# Nanobody substitutions against actin-related protein 2/3 complex subunit 3

The surface covered by this nanobody (VHH) lay on subunit 3 of the eukaryotic actin-related protein 2/3 complex. It comprised the N-terminal loop, a second loop and neighbouring helices bearing both charged and hydrophobic side chains. All structures and binding effects described here were computed, not measured.

Target sequence: MPAYHSTFLTEESADNRIVGNIVLLPIHSKFRGPAYTPEQEYDIVEEVLDLFRANSFFKNFDINGPADRLLIYGILFVSDCLSKLNKSVNYKEAVKVLNNLSLDSFSLPGDIGFPLNSYFQPPANRNEADLLRSYLQQFRQELADRLLSRIYAGDESTPSKYWLAFTKRRFMNTSL

Starting nanobody: EVQLVESGGGLVQAGGSLRLSCVASGIISEYGLMAWYRQPPGNERDWVATILRRLTFYADSVKGRFTVSRDNAKNTLYLQMNSLEPEDTATYYCWDDYSDIWGQGTLVTVSS

The predicted pose of the binder on its target:
Amino acid sequence: MPAYHSTFLTEESADNRIVGNIVLLPIHSKFRGPAYTPEQEYDIVEEVLDLFRANSFFKNFDINGPADRLLIYGILFVSDCLSKLNKSVNYKEAVKVLNNLSLDSFSLPGDIGFPLNSYFQPPANRNEADLLRSYLQQFRQELADRLLSRIYAGDESTPSKYWLAFTKRRFMNTSL
Amino acid sequence: EVQLVESGGGLVQAGGSLRLSCVASGIISEYGLMAWYRQPPGNERDWVATILRRLTFYADSVKGRFTVSRDNAKNTLYLQMNSLEPEDTATYYCWDDYSDIWGQGTLVTVSS
């Protein structure tokens, strides 16, 4: 089974913001934050959700560039979200649980608690660290919101089995 | 119940082209991926190409020669195979990730 890399490998764009070795791709968002709005409808948040199931099996995932690092982070966060849910949790309960998770404090590359320091470079300075933290906060909130829509699209009382089948998978043998 | 039926296989000379079709009956998830695999004679099943919504992915051995596409109105997955080589000889299968269902396969033979 192949590894599915990010299609947002746009290394030649002068407009891409990079912190450490992560690119801060534009996203469509209803949440406050520093992300630019993309011209195209398809964004990295959708890509994370689309590629989650297919990539979640991998213990080792080759990194083809800074967009893959954002993809990896997103997949790990979706895994965290799914770990908080079970078949008894309805939409209203899930919204509360995932909103809390998305707003919870989190580590950055370079922090002792960050799970993939061997693959990620820390921000170069405090201003870049603040930017990355704000971006990832917005990214987490958008991921959680769209994930909820996918999990409960067919039934607000019962989460999709398609998504819950992955609650015990450990992408790259780690968690955020 | 989802069923997948491949067609379009046959005998073709090296350098030629074929277009494979995979018709799905039943409900296919818009969020699931569909893929082409192939099994060369006496070998294991190898991944060829994947389509997921508008994203496409290809094995290195077929990049630039093969194109995967989907027609949602016809519930059909396609594999356009150009510049065929003898090593492309295999039974080609389509697969739906959401249902974990395989087609029965269609044989492609590329003669030198």

Numbering is sequential along each chain, with no antibody scheme applied. Each variant was compared with the parent sequence, meaning the best design up to that point.

## 1. Phe57His and Asp97Glu

The variant carrying Phe57His and Asp97Glu was predicted to bind far more weakly than the parent sequence. In the parent, CDR2 Phe57 lay against target Tyr4, Thr7 and Leu51, while CDR3 Asp97 held target Arg53 through a salt bridge and a backbone hydrogen bond. The variant could not be placed reliably on the target. A polar histidine may have suited the largely hydrophobic site poorly, but the two effects could not be separated.

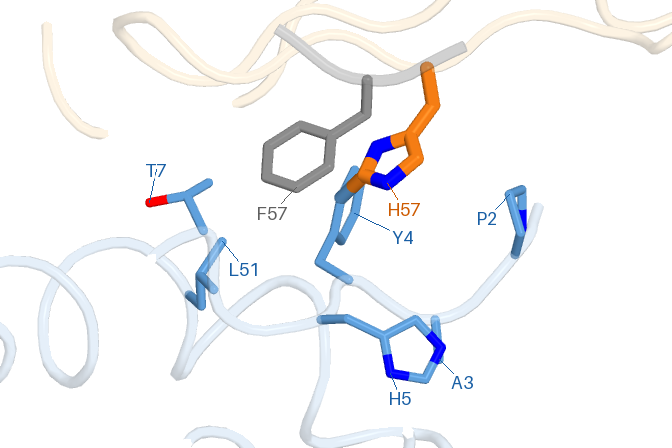
Phe57His near target Tyr4, Thr7 and Leu51, with the old side chain in gray, the new one in orange and target residues in blue. These views use one predicted model apiece and draw its polar contacts as dashes; the text counts only contacts that most of the models share.

## 2. Phe57Leu and Tyr98Glu

With Phe57Leu and Tyr98Glu present, the binder's modelled hold loosened greatly. Again no dependable binding geometry emerged. The pair removed both the ring at binder position 57 and the CDR3 ring that had rested on target Tyr162, and either loss could have been responsible.

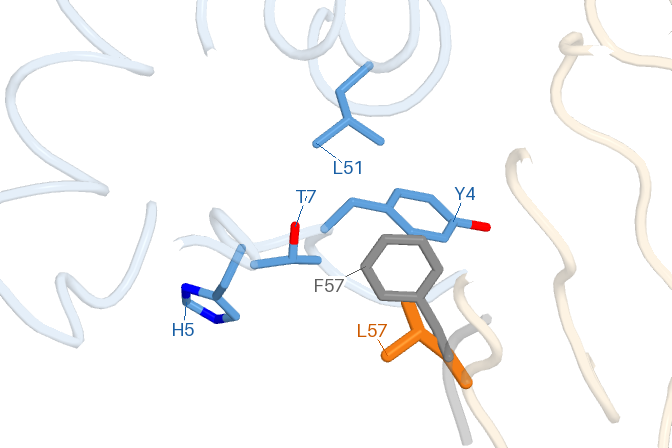
Phe57Leu beside target Tyr4, His5, Thr7 and Leu51.

## 3. Leu52His and Arg54Phe

Once Leu52His and Arg54Phe were in the sequence, predicted affinity was lower. In CDR2, His52 kept the leucine's contact with target Asp50 and added a hydrogen bond, while Phe54 met target Tyr42 as the arginine had. Binder Arg53 also reached Tyr42, and binder Asp97 settled against target Arg53. These added contacts left the decline unexplained.

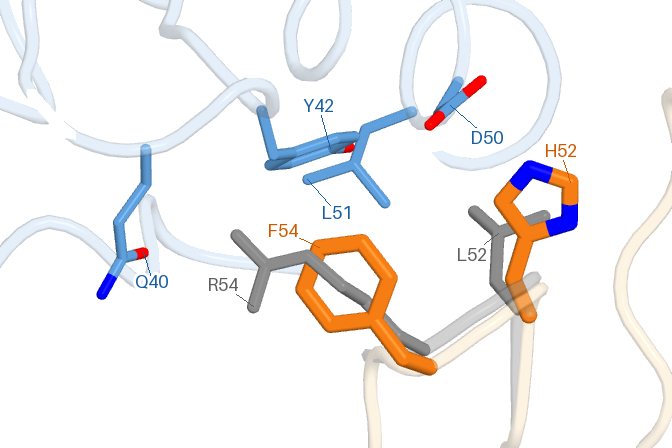
Leu52His and Arg54Phe with target Tyr42, Asp50 and Leu51.

## 4. Phe57Trp

The Phe57Trp mutant was expected to bind less avidly than the parent sequence. Tryptophan touched the same target residues as phenylalanine: Tyr4, Thr7 and Leu51. As this was the only substitution, the larger indole presumably fitted the site less well, despite being aromatic.

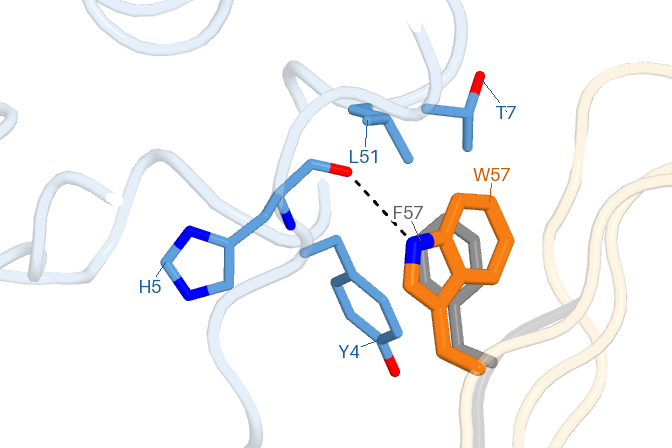
Phe57Trp among target Tyr4, His5, Thr7 and Leu51.

## 5. Thr50Ser and Arg54Leu

In the model, Thr50Ser with Arg54Leu left the binder about as good at binding as before. Ser50 in CDR2 retained a hydroxyl and preserved threonine's hydrogen bond and packing with target Tyr4. Leu54 only grazed target Tyr42, but new contacts from binder Tyr31 to target Tyr162 and binder Leu55 to target Leu51 may have compensated. The parent sequence was retained.

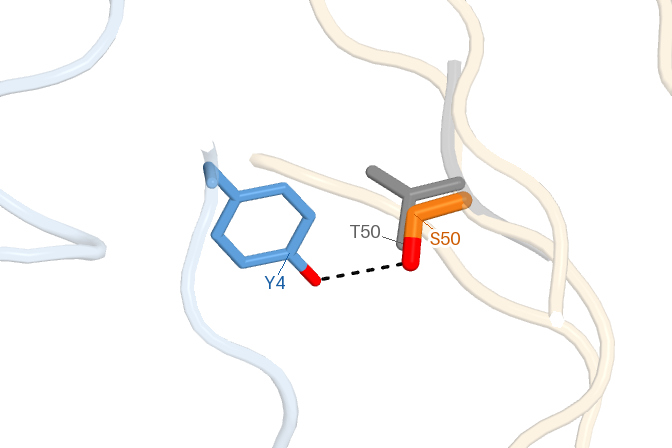
Thr50Ser next to target Tyr4.

## 6. Tyr31Asp, Arg54Leu and Phe57Leu

Making Tyr31Asp, Arg54Leu and Phe57Leu together severely compromised predicted binding. CDR1 Tyr31 had leaned on target Arg150, and although an aspartate might in principle pair with that arginine, no credible complex was obtained. Arg54Leu had been tolerated in variant 5, so suspicion fell on the lost rings at binder positions 31 and 57.

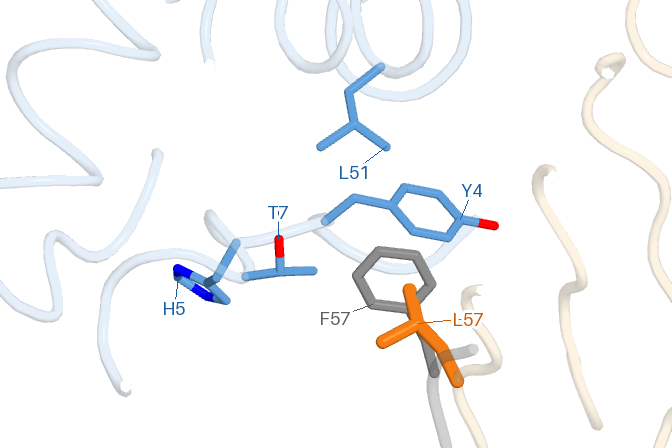
Phe57Leu with target Tyr4, His5, Thr7 and Leu51 around it.

## 7. Thr50Ser and Tyr98Arg

The variant combining Thr50Ser and Tyr98Arg was computed to bind more weakly than the parent sequence. Ser50 again kept its hydrogen bond to target Tyr4, but Arg98 hardly reached target Tyr162. Binder Tyr31 left target Arg150 and binder Phe57 left target Leu51, although binder Leu52 and Asp97 gained packing on target Leu51 and Arg53, respectively. Given variant 5, replacing the tyrosine ring with a flexible cation was the likelier cause.

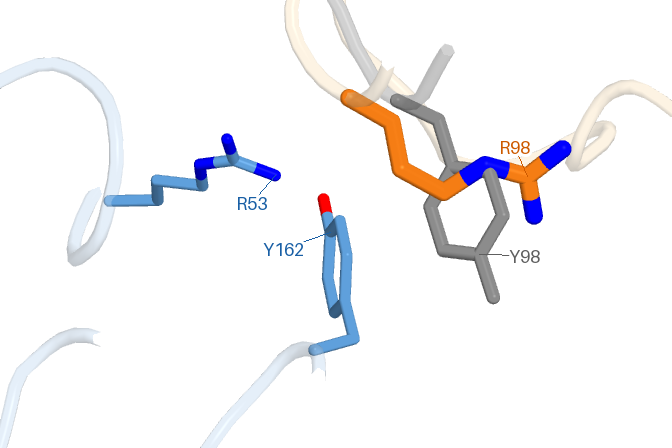
Tyr98Arg near target Arg53 and Tyr162.

## 8. Asp97Glu

With Asp97Glu alone, the binder's predicted hold tightened. Glutamate kept the salt bridge to target Arg53 but gave up the backbone hydrogen bond. Binder Leu52 gained contact with target Leu51, while binder Leu55 slipped off target Thr7. The extra methylene may have let the carboxylate meet the arginine more comfortably. This pointed to Phe57His as the problem in variant 1, and Asp97Glu was carried forward.

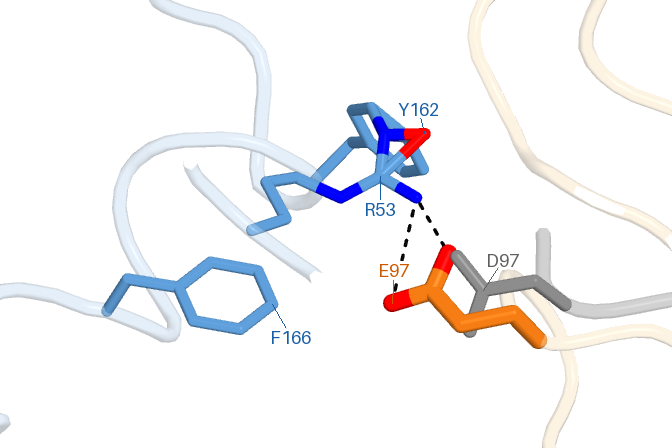
Asp97Glu with target Arg53, Tyr162 and Phe166.

## 9. Ser29Trp, Tyr31Ile and Arg53Asn

After Ser29Trp, Tyr31Ile and Arg53Asn were introduced, computed affinity fell. Binder Arg53 had formed salt bridges with target Glu46 and Asp50, whereas asparagine offered only a hydrogen bond to Asp50. Ile31 touched target Tyr162 but lacked the tyrosine's backbone hydrogen bond to it and its packing on target Arg150. Binder position 29 made no lasting contact either way. These losses plausibly outweighed relief of the repulsion between binder Arg53 and target Arg150.

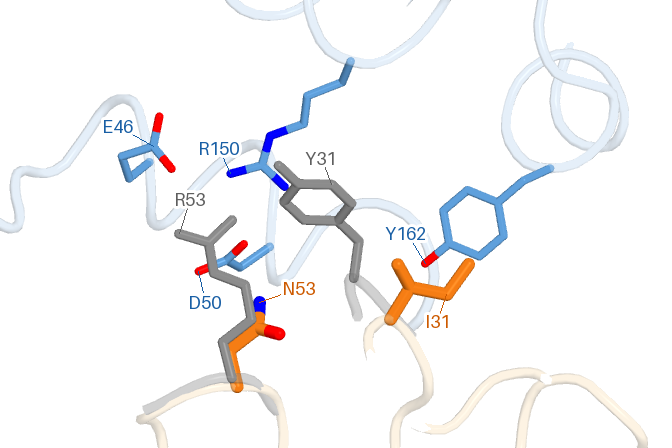
Arg53Asn and Tyr31Ile with target Glu46, Asp50, Arg150 and Tyr162.

## 10. Leu52Val, Arg54Ile and Asp100Glu

The Leu52Val, Arg54Ile and Asp100Glu mutant was expected to bind far more avidly than the parent sequence. Val52 stayed against target Asp50 but no longer reached Leu51, Ile54 took over the contact with target Tyr42, and CDR3 position 100 remained away from the target. Compact, β-branched side chains may have suited the CDR2 loop, but the contacts did not explain so large a gain or single out one substitution. All three entered the parent sequence.

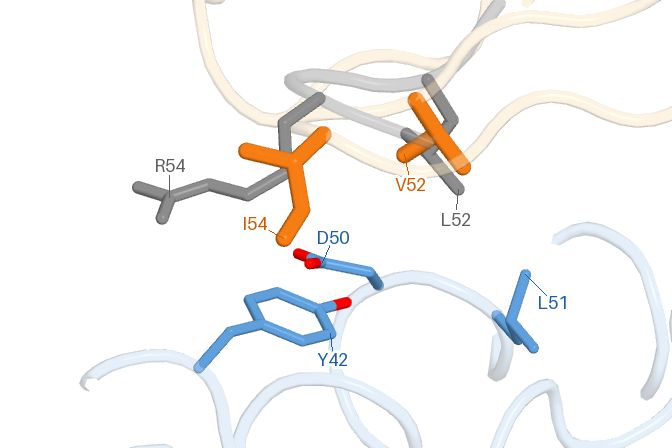
Leu52Val and Arg54Ile beside target Tyr42, Asp50 and Leu51.

## 11. Ile54Val, Leu55Phe and Tyr98Phe

In the model, Ile54Val, Leu55Phe and Tyr98Phe left the binder much worse at binding. The shorter Val54 lost target Tyr42. Phe55 kept the leucine's contacts with target Thr7 and Tyr42 but not Leu51, and binder Val52 came away from target Asp50. Phe98 stayed on target Tyr162 and, like binder Glu97, gained packing on target Arg53. The damage therefore seemed to lie mainly in CDR2.

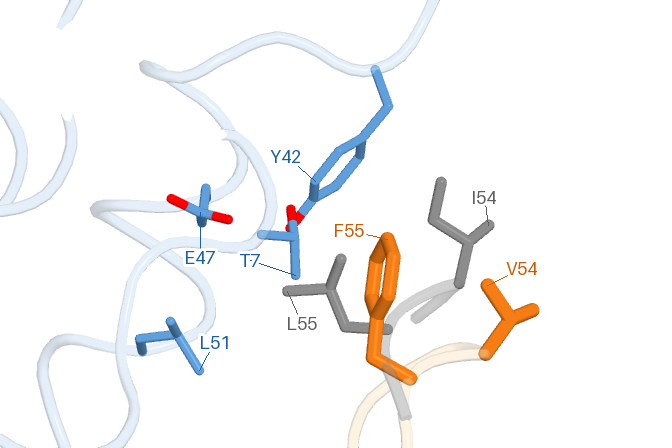
Leu55Phe and Ile54Val with target Thr7, Tyr42, Glu47 and Leu51.

## 12. Phe57His and Glu97Asp

Making Phe57His and Glu97Asp badly compromised modelled binding. His57 retained target Tyr4 but lost Thr7 and Leu51, consistent with a ring too small and polar for the site. Asp97 kept the salt bridge to target Arg53 but lacked the hydrogen bond that Glu97 made to target Tyr162 in the current parent. Both substitutions probably contributed.

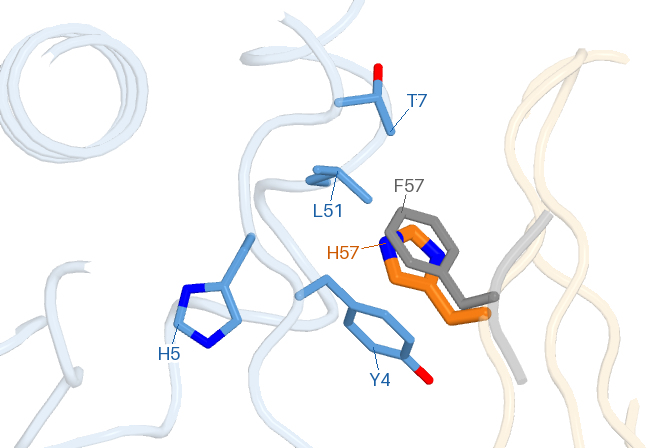
Phe57His alongside target Tyr4, His5, Thr7 and Leu51.

## 13. Leu33Phe and Thr50Leu

The variant with Leu33Phe and Thr50Leu was predicted to bind far more weakly than the parent sequence. Leu50 touched target Tyr4 but could not hydrogen-bond to it, and CDR1 position 33 shifted from Tyr4 to target Ala54. Framework Trp47 picked up contact with Tyr4, while CDR3 Trp95 lost target Met1. The added bulk appeared to disturb the seating of the target's N-terminal loop.

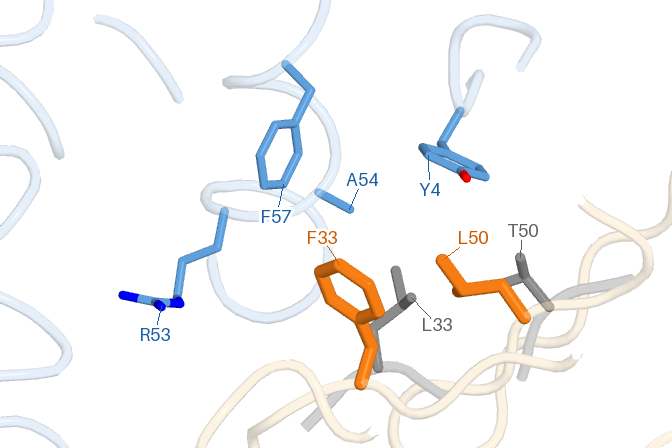
Leu33Phe and Thr50Leu with target Tyr4, Arg53, Ala54 and Phe57.

## 14. Thr50Tyr

With Thr50Tyr present, the binder's computed hold loosened sharply. Tyr50 lay against target Tyr4 without the hydrogen bond, and binder Phe57 lost its contact with Tyr4. A hydroxyl was apparently useful here only on a short side chain such as threonine or serine, and the ring probably crowded the site.

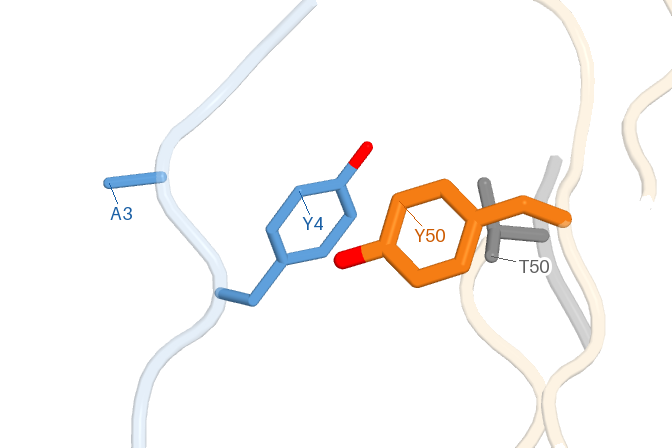
Thr50Tyr next to target Ala3 and Tyr4.

## 15. Thr50Phe, Leu55Met and Tyr98Ile

Once Thr50Phe, Leu55Met and Tyr98Ile were in the sequence, predicted affinity was much lower. The model gave no trustworthy arrangement from which to read contacts. A ring at binder position 50 may have been enough, as in variant 14, but the side chains facing target Thr7, Tyr42, Leu51 and Tyr162 had changed too.

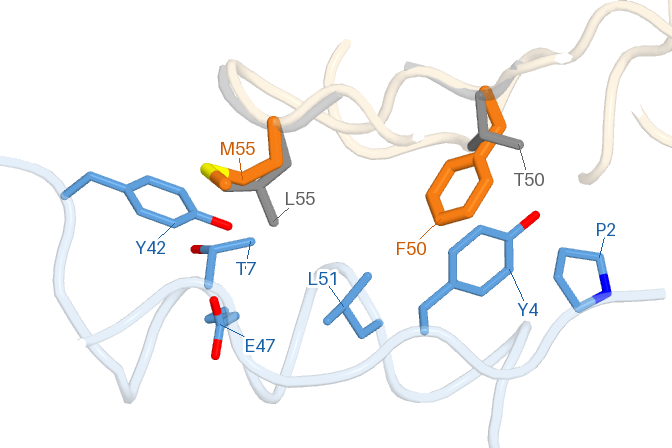
Leu55Met and Thr50Phe, laid onto the earlier design's pose, near target Tyr4, Thr7, Tyr42 and Leu51.

## 16. Val52Ile, Phe57Tyr and Glu97Asp

The Val52Ile, Phe57Tyr and Glu97Asp mutant was expected to bind less avidly than the parent sequence. Ile52 still met target Asp50, and Tyr57 kept the phenylalanine's contacts while adding a hydrogen bond to the backbone of target His5. Asp97 retained the salt bridge and regained its backbone hydrogen bond to target Arg53, but lost the bond to target Tyr162. Undoing variant 8 could account for the decline, so the effect of Tyr57 remained uncertain.

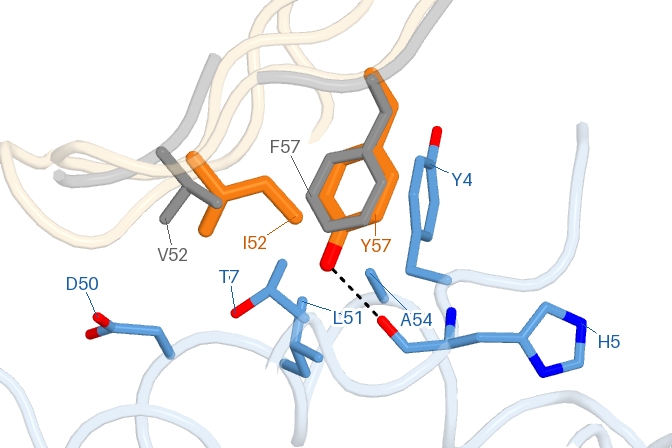
Phe57Tyr and Val52Ile with target Tyr4, His5, Thr7, Asp50 and Leu51.

## 17. Ser29Asn and Ser99Tyr

In the model, Ser29Asn with Ser99Tyr left the binder better at binding. Neither CDR1 position 29 nor CDR3 position 99 touched the target consistently, before or after, so direct contacts offered no explanation. An indirect effect on loop shape was possible. Both substitutions were kept.

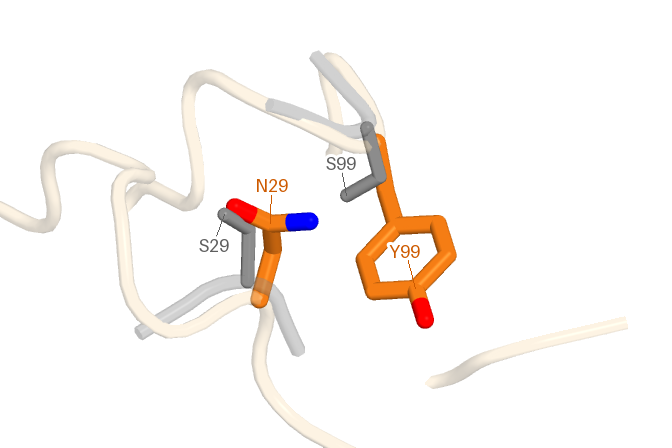
Ser29Asn and Ser99Tyr, with no target residue close enough to be drawn.

## The final design

Variant 17 was the best overall, with a confidently modelled interface and predicted binding far stronger than at the start. It carried Ser29Asn, Leu52Val, Arg54Ile, Asp97Glu, Ser99Tyr and Asp100Glu.

Final nanobody: EVQLVESGGGLVQAGGSLRLSCVASGIINEYGLMAWYRQPPGNERDWVATIVRILTFYADSVKGRFTVSRDNAKNTLYLQMNSLEPEDTATYYCWDEYYEIWGQGTLVTVSS

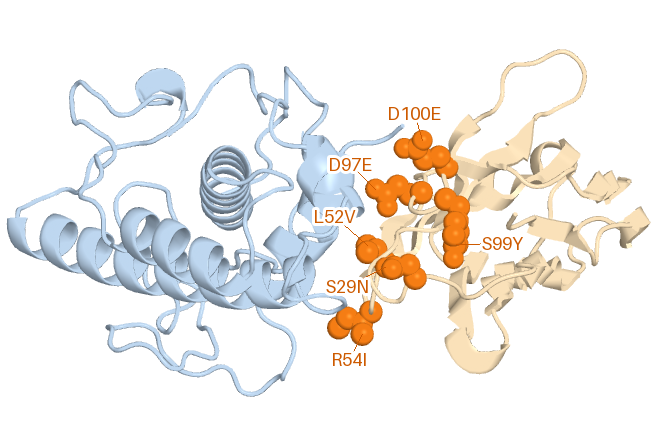
The whole final complex, with the target in pale blue, the binder in pale orange and side chains that differ from the start as orange spheres.

## What this target wants from a binder

The predictions favored a close fit around target Tyr4, provided by binder Leu33, a short hydroxyl-bearing residue at 50 and Phe57, which also covered target Thr7 and Leu51. Binder Trp47 rested on target Pro2 nearby. Along CDR2, the preferred combination was aliphatic: Val52 against target Asp50, Ile54 against target Tyr42, and Leu55 across target Thr7, Tyr42 and Leu51.

On the helices, the predictions favored complementary charges, with binder Arg53 facing target Glu46 and Asp50, and glutamate rather than aspartate at binder position 97 facing target Arg53. Binder Tyr31 and Tyr98 supplied rings against target Arg150 and Tyr162, respectively. The case for keeping residues 31, 33, 53, 55 and 98 rested only on combined substitutions.

The predictions argued against bulky residues at binder position 50, against histidine, leucine or tryptophan at 57 and, less certainly, against non-aromatic residues at 98.